Mutating a minibinder against an OmpA-like domain

A surface that mixes acidic and basic side chains with exposed loop backbone poses an awkward chemical problem. Its polar groups are already well served by water, and a charge that complements one residue may repel the next. Such a site on an OmpA-like domain-containing protein from Gammaproteobacteria was the target for a 75-residue minibinder.

Target sequence: MGSRDSGKHARNAALGCGAIGASVGAYMDTQENELRKQLMGTGIQVKREGDNIRLIMPSKITFDTAQSNLQASFIKVLNSIVLVLNHYPDTALNIVGHTDSIGSDESNITLSYQRANAVAQYLMGQKVSATRITAQGAGEKFPIASNDSDAGRSLNRRVELSISPLPVL

Starting binder: MKFLKELKKFLESKGIKMLSDNKVEVNGKTKKTPNLDPNDIDEDGFMDMIEKIIPVSQMTDEDKKKALEIFKKYR

Co-folded model of the target and the binder:
């Protein structure tokens, strides 16, 4: 919408609450920079994909072996993420659990969902709005590495948190 | 060889039937397993496999220790 009188109001409404006077790209840039600073050395990979930020949380550091309970040592890391998410509230948060190919497809979907839900429940307990959060289990469907090697299976065992600008209605 | 023999004996003691090189049967359900080469799998990957294969209700802390002892013995 190109005009000054309609574009300004439409653009502000399209950005929603909390993103006053900033472009979506700048809002996400500042958020990305803070996440990279807070998560340095933790083992979480931070990726920027357009206006979206993706956090890759290896299951090895996030959960007890083959379980969905959060490791006590990972709570400090999650608290750092929560600080950023609460400071930048105009984002949708999509949490997807992933497994390797070991076990059955059915049990892997269940485990992956339980893991995504554990992260989601922790964020909500730390006052991240439930309306921002979606939790899903993908099981073994979307590997990022080969399931034929131990190293690849370790990379596939993960939770991904996707941080996207909220759509404005 | 000794590793696979001892691991198979442990798994059979927990009611797990080996069907093929990459499949087992537990309580009538087929589960996929990795290629069990001790040079290709680390402790975390081995224990993750064990805890996925043996049902949680059948796995004691002592069983976890025993599985880990078997793994470490042949590394």
């Amino acid at each position: 919408m190109g005009s000054r009188d309609s574009g300004k109001h439409a653009r502000n409404a399209a950005l929603g609450c909390g993103a006053i006077g900033a472009s979506v790209g700048a809002y996400m840039d500042t958020q990305e920079n803070e996440l990279r600073k807070q998560l340095m050395g933790t083992g979480i990979q931070v990726k920027r994909e357009g206006d979206n930020i993706r956090l890759i949380m290896p299951s090895k550091i996030t959960f007890d072996t083959a379980q969905s309970n959060l490791q006590a040592s990972f709570i400090k890391v999650l608290n750092s993420i929560v600080l950023v998410l609460n400071h930048y509230p105009d984002t949708a948060l999509n949490i997807v659990g992933h497994t390797d190919s070991i076990g059955s497809d059915e049990s892997n979907i269940t485990l992956s969902y339980q893991r995504a839900n554990a992260v989601a429940q922790y964020l909500m307990g730390q006052k991240v709005s439930a309306t921002r959060i979606t939790a899903q289990g993908a099981g073994e469907k979307f590997p990022i590495a080969s399931n034929d090697s131990d190293a690849g299976r370790s990379l596939n065992r993960r939770v991904e948190l996707s941080i996207s600008p909220l759509p404005v209605l | 060889m000794k590793f696979l023999k001892e691991l198979k004996k442990f798994l059979e003691s927990k009611g797990i039937k080996m069907l093929s090189d990459n499949k087992v049967e537990v309580n009538g359900k087929t589960k996929k397993t990795p290629n069990l080469d001790p040079n290709d799998i680390d402790e975390d990957g081995f224990m993750d496999m064990i805890e996925k294969i043996i049902p949680v209700s059948q796995m004691t802390d002592e069983d976890k220790k025993k599985a880990l002892e078997i793994f470490k013995k042949y590394r």

All structures and outcomes here came from computational prediction, and none was confirmed by experiment. Each candidate was made by mutating the parent sequence, meaning the best binder so far, and was compared with it.

The first candidate combined K32R and K52R. On the binder's third strand, K32 had formed a backbone hydrogen bond with target G103 and a salt bridge with E140. On its second helix, K52 had paired with target D100 and rested against I102. The candidate ranked higher and became the parent sequence. R32 added a salt bridge to target D105 and a hydrogen bond to the S101 backbone, while R52 added hydrogen bonds to target N108 and the I102 backbone. Arginine's broad guanidinium group probably suited these clustered acceptors, although neither mutation could be credited separately.

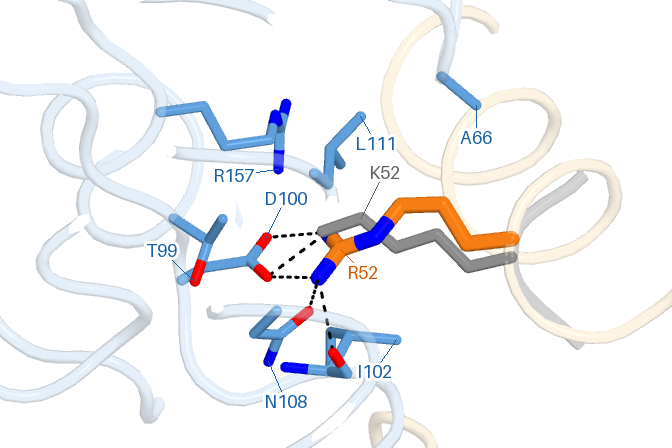
K52R near target D100, I102 and N108, with the old side chain in gray, the new one in orange and target residues in blue. Only one of the repeated predictions is pictured each time, with dashes for its possible hydrogen bonds; the text counts only contacts that most of the models share.

Next came E51Q and K64F. Binder E51, on the second helix, had leaned on target T65, whereas K64, on the third, had no lasting contact. The pair ranked worse and was dropped. Q51 reached target A66 as well as T65, and F64 stayed out of the interface, so the contacts did not explain the decline.

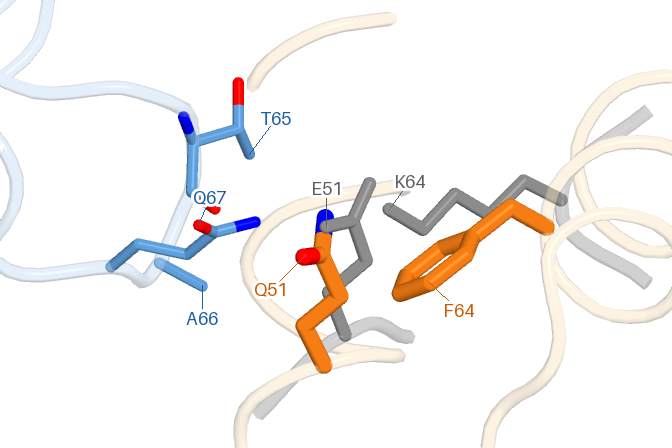
E51Q and K64F, with target T65, A66 and Q67.

D42Q changed a binder loop residue whose backbone had hydrogen-bonded to target D150, with the two carboxylates close together. This candidate ranked far better, and the mutation was kept. Q42 preserved the bond and packed against D150, while binder D40 gained contacts with target S149 and the D150 backbone. Removing the repulsion probably let the loop settle against the target.

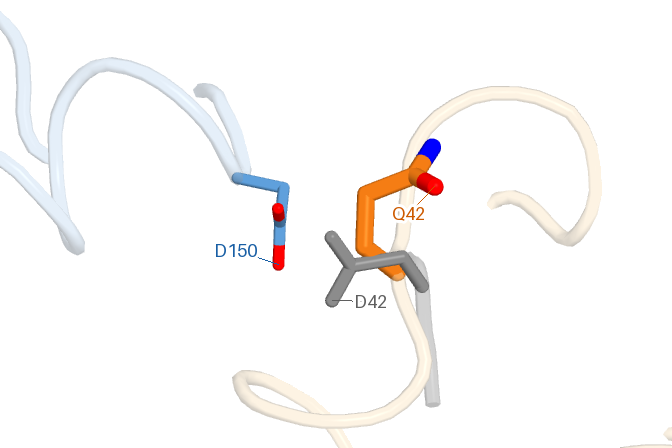
D42Q beside target D150.

K31R altered a third-strand lysine that had lain against target G103. It was predicted to be damaging and was not retained. R31 made the same contact and found no new partner for its larger head group, leaving no clear cause for the loss.

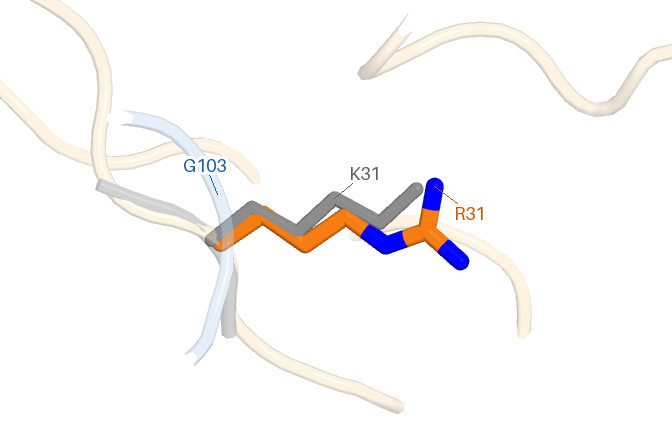
K31R beside target G103.

E51F, V56A and D61E were tried together. Of the original residues, only E51 had steadily touched the target, at T65; V56 lay in a loop and D61 in the third helix. The candidate ranked lower, so the parent sequence stood. F51 covered target T65 and A66, and binder D48 gained a hydrogen bond to the A66 backbone, but binder D40 lost a salt bridge with target R153. No single mutation could be blamed.

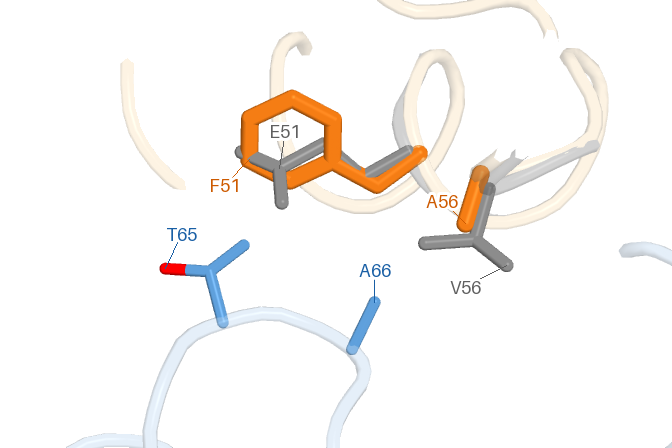
E51F and V56A, with target T65 and A66.

Another candidate paired D40V with M49I. In the binder loop, D40 had engaged target S149, D150 and R153, while M49 on the second helix had packed against target I102. The result ranked far worse and was discarded. No reliable binding arrangement emerged. Losing the aspartate's polar contacts or placing a branched side chain beside I102 could each have contributed.

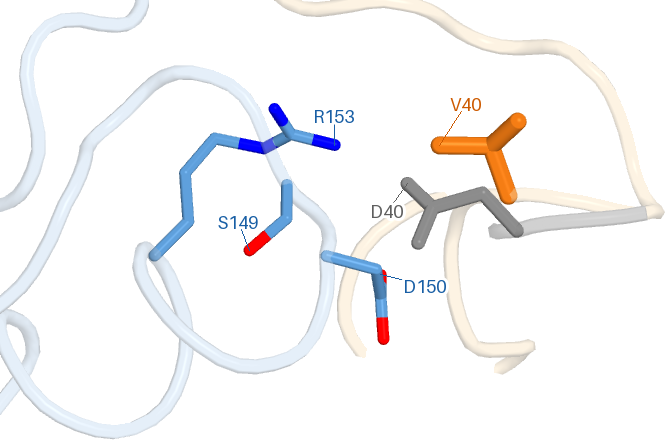
D40V, laid onto the parent sequence's pose, with target S149, D150 and R153.

P34W replaced a binder loop proline that had nestled against target I102 and R153. The mutation was predicted to be severely damaging, and proline stayed. The binder could not be placed with confidence, plausibly because tryptophan was too bulky or the loop needed proline's rigidity.

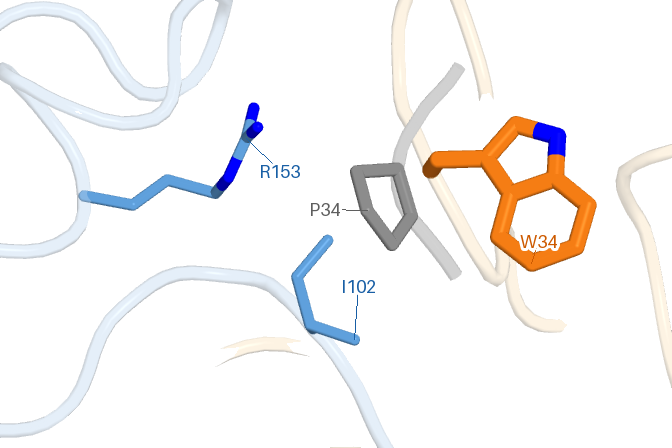
P34W near target I102 and R153.

V26I was then combined with R32V. V26, on the second strand, had made no regular target contact, whereas R32 had engaged target S101, G103, S104, D105 and E140. This pair ranked far lower and was set aside. I26 only grazed target G103, and V32 only brushed S101. Binder K31 took over bonds to S101, G103 and D105, while Q42 lost its bond to target D150, suggesting that the binder had slipped.

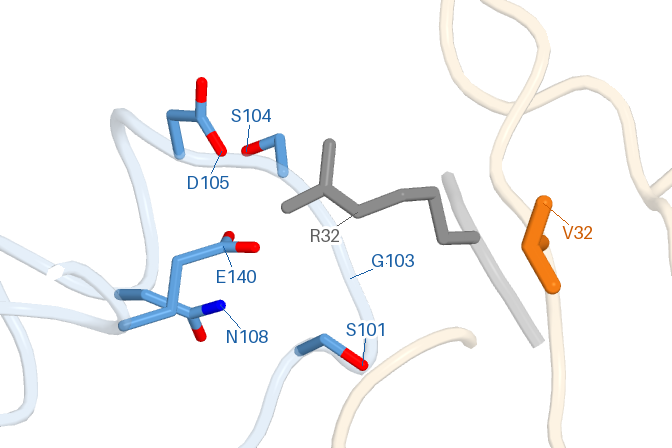
R32V with target S101, G103, D105 and E140.

The following candidate carried I16V, D44E and E51F. Loop residue I16 had no persistent target contact. D44, on the second helix, had paired with target K60 but sat near the acidic D150, and E51 had touched target T65. The combination was predicted to be advantageous, and all three mutations entered the parent sequence. E44 packed against K60 and formed a salt bridge with target R157, F51 covered T65 and A66, and V16 remained uninvolved. The longer acid may have reached R157 while escaping D150, but its effect was not isolated. E51F and the loss of the salt bridge between binder D40 and target R153 had now each accompanied both a decline and a gain.

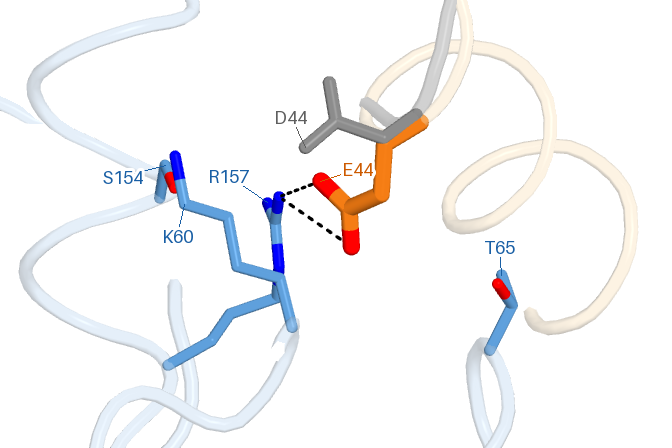
D44E among target K60, T65, S154 and R157.

I41L, E44R and D48Y followed. Loop residue I41 had touched target D150, and both E44 and its helix neighbor D48 had formed salt bridges with target R157. The candidate ranked far worse and went no further. L41 still touched D150, R44 hydrogen-bonded to target K60, F63 and T65, and Y48 packed broadly across the site. These additions apparently could not replace the lost charge pairing with R157.

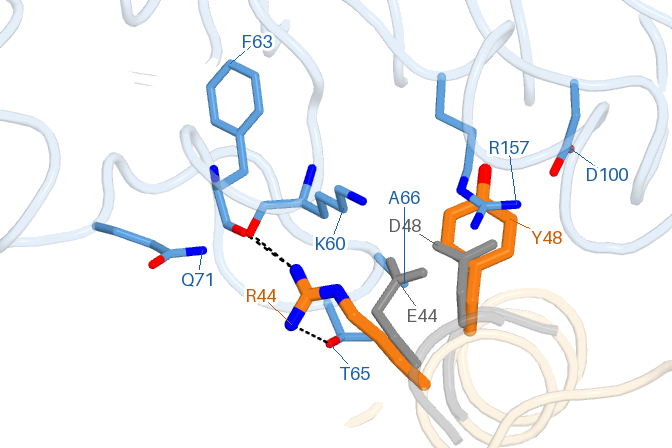
D48Y and E44R, with target K60, F63, T65, D100 and R157.

R32V was also tested alone, replacing the arginine that had bridged target D105 and E140 and contacted S101, G103 and S104. It ranked far below the parent sequence, which was retained. Valine kept only the backbone hydrogen bond to G103. This isolated the importance of the side chain, most likely its reach and positive charge.

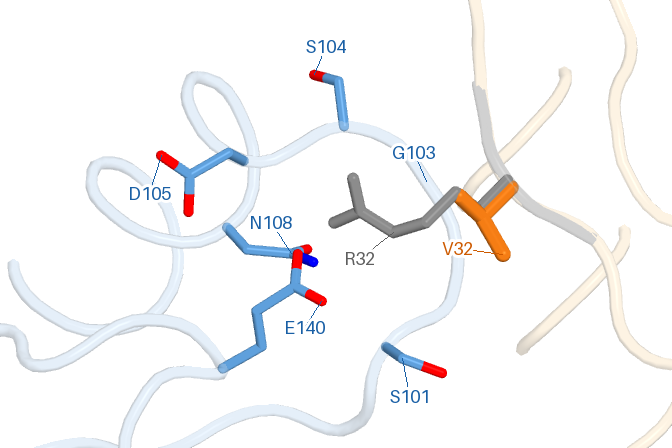
R32V near target S101, G103, S104, D105 and E140.

R32K was next joined by M47I and M49L. R32 had held its polar network around target D105, while on the second helix M47 had skimmed target T65 and M49 had met I102. Together they were predicted to be strongly damaging and were rejected. No dependable complex was obtained. Because lysine had supported an interface in the starting binder, the methionine replacements may have shared responsibility.

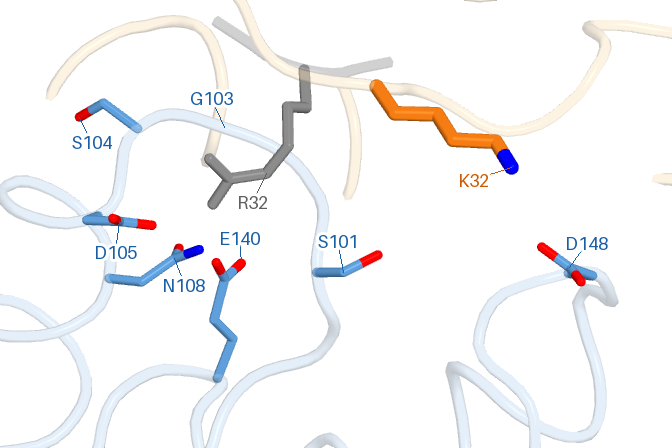
R32K with target S101, D105, E140 and D148.

A further candidate contained K31R, E44Q and F51E. K31 had touched target G103, E44 had met K60 and R157, and F51 had covered T65 and A66. It ranked far lower, and none of the mutations was kept. R31 still touched G103, Q44 lacked the R157 salt bridge, and E51 touched only A66. This fitted a preference for an acid at binder position 44, though K31R had already been unfavorable alone.

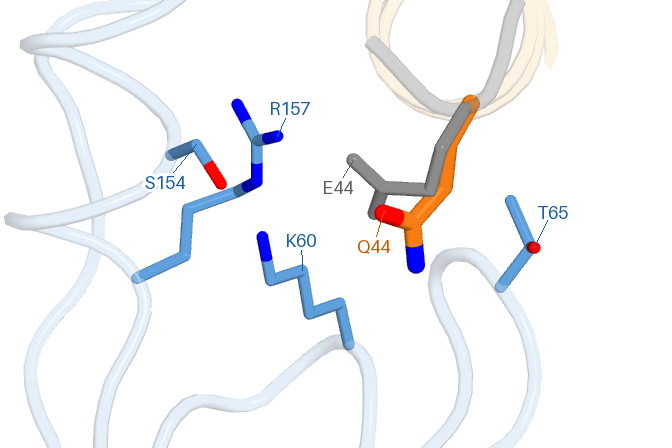
E44Q among target K60, T65, S154 and R157.

R32L and E44S replaced the binder's partner for target D105 and E140 and one of its partners for R157. The candidate ranked far worse, leaving the parent sequence unchanged. Its position on the target was uncertain, perhaps because charge pairing had been removed in separate parts of the interface at once.

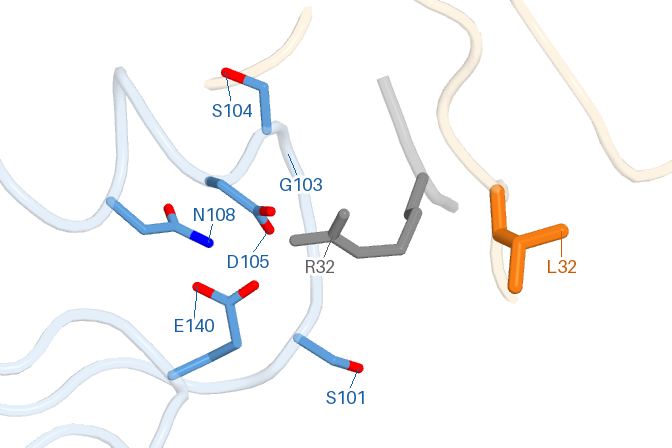
R32L, laid onto the parent sequence's pose, with target G103, D105 and E140.

R32K was also combined with M47L and R52M. R32 had bridged target D105 and E140, M47 had lightly touched T65, and R52 had engaged A66, D100, I102 and N108. The set was predicted to be highly damaging and was not adopted. The prediction gave no trustworthy placement. Methionine could not have reproduced R52's salt bridge or donated its hydrogen bonds, a plausible cause that the accompanying mutations left unproven.

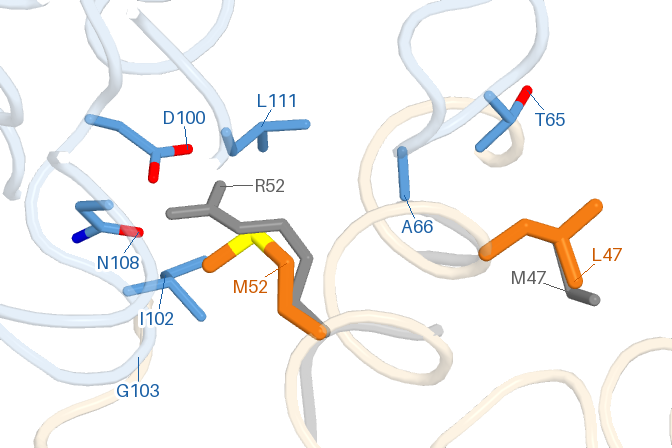
R52M and M47L, laid onto the parent sequence's pose, with target T65, D100, I102 and N108.

The best design overall carried I16V, K32R, D42Q, D44E, E51F and K52R. It ranked far better than the starting binder, and its interface was predicted with confidence.

Final binder: MKFLKELKKFLESKGVKMLSDNKVEVNGKTKRTPNLDPNDIQEEGFMDMIFRIIPVSQMTDEDKKKALEIFKKYR

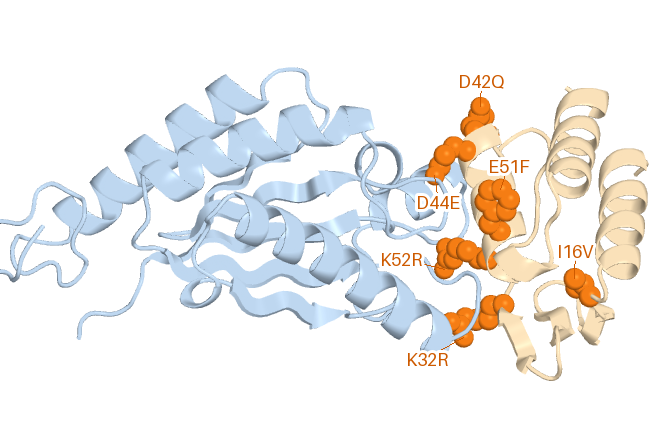
The final complex, with the target in pale blue, the binder in pale orange and side chains that differ from the start as orange spheres.

The predictions favored a binder that matched the target's charges locally. The clearest preferences were arginine at binder position 32, facing target D105 and E140, and neutral glutamine at position 42, beside target D150. Combined mutations supported arginine at 52 for target D100 and N108, and acids at 44 and 48 for target R157. Around these, the favored binder kept P34 and M49 against target I102, D40 against S149 and D150, and lysine at 31; F51 covered target T65 and A66, though its own benefit remained uncertain. The predictions argued against an acid at 42, a bulky residue at 34, a hydrophobic one at 32, and trading the salt bridges to R157 for extra packing.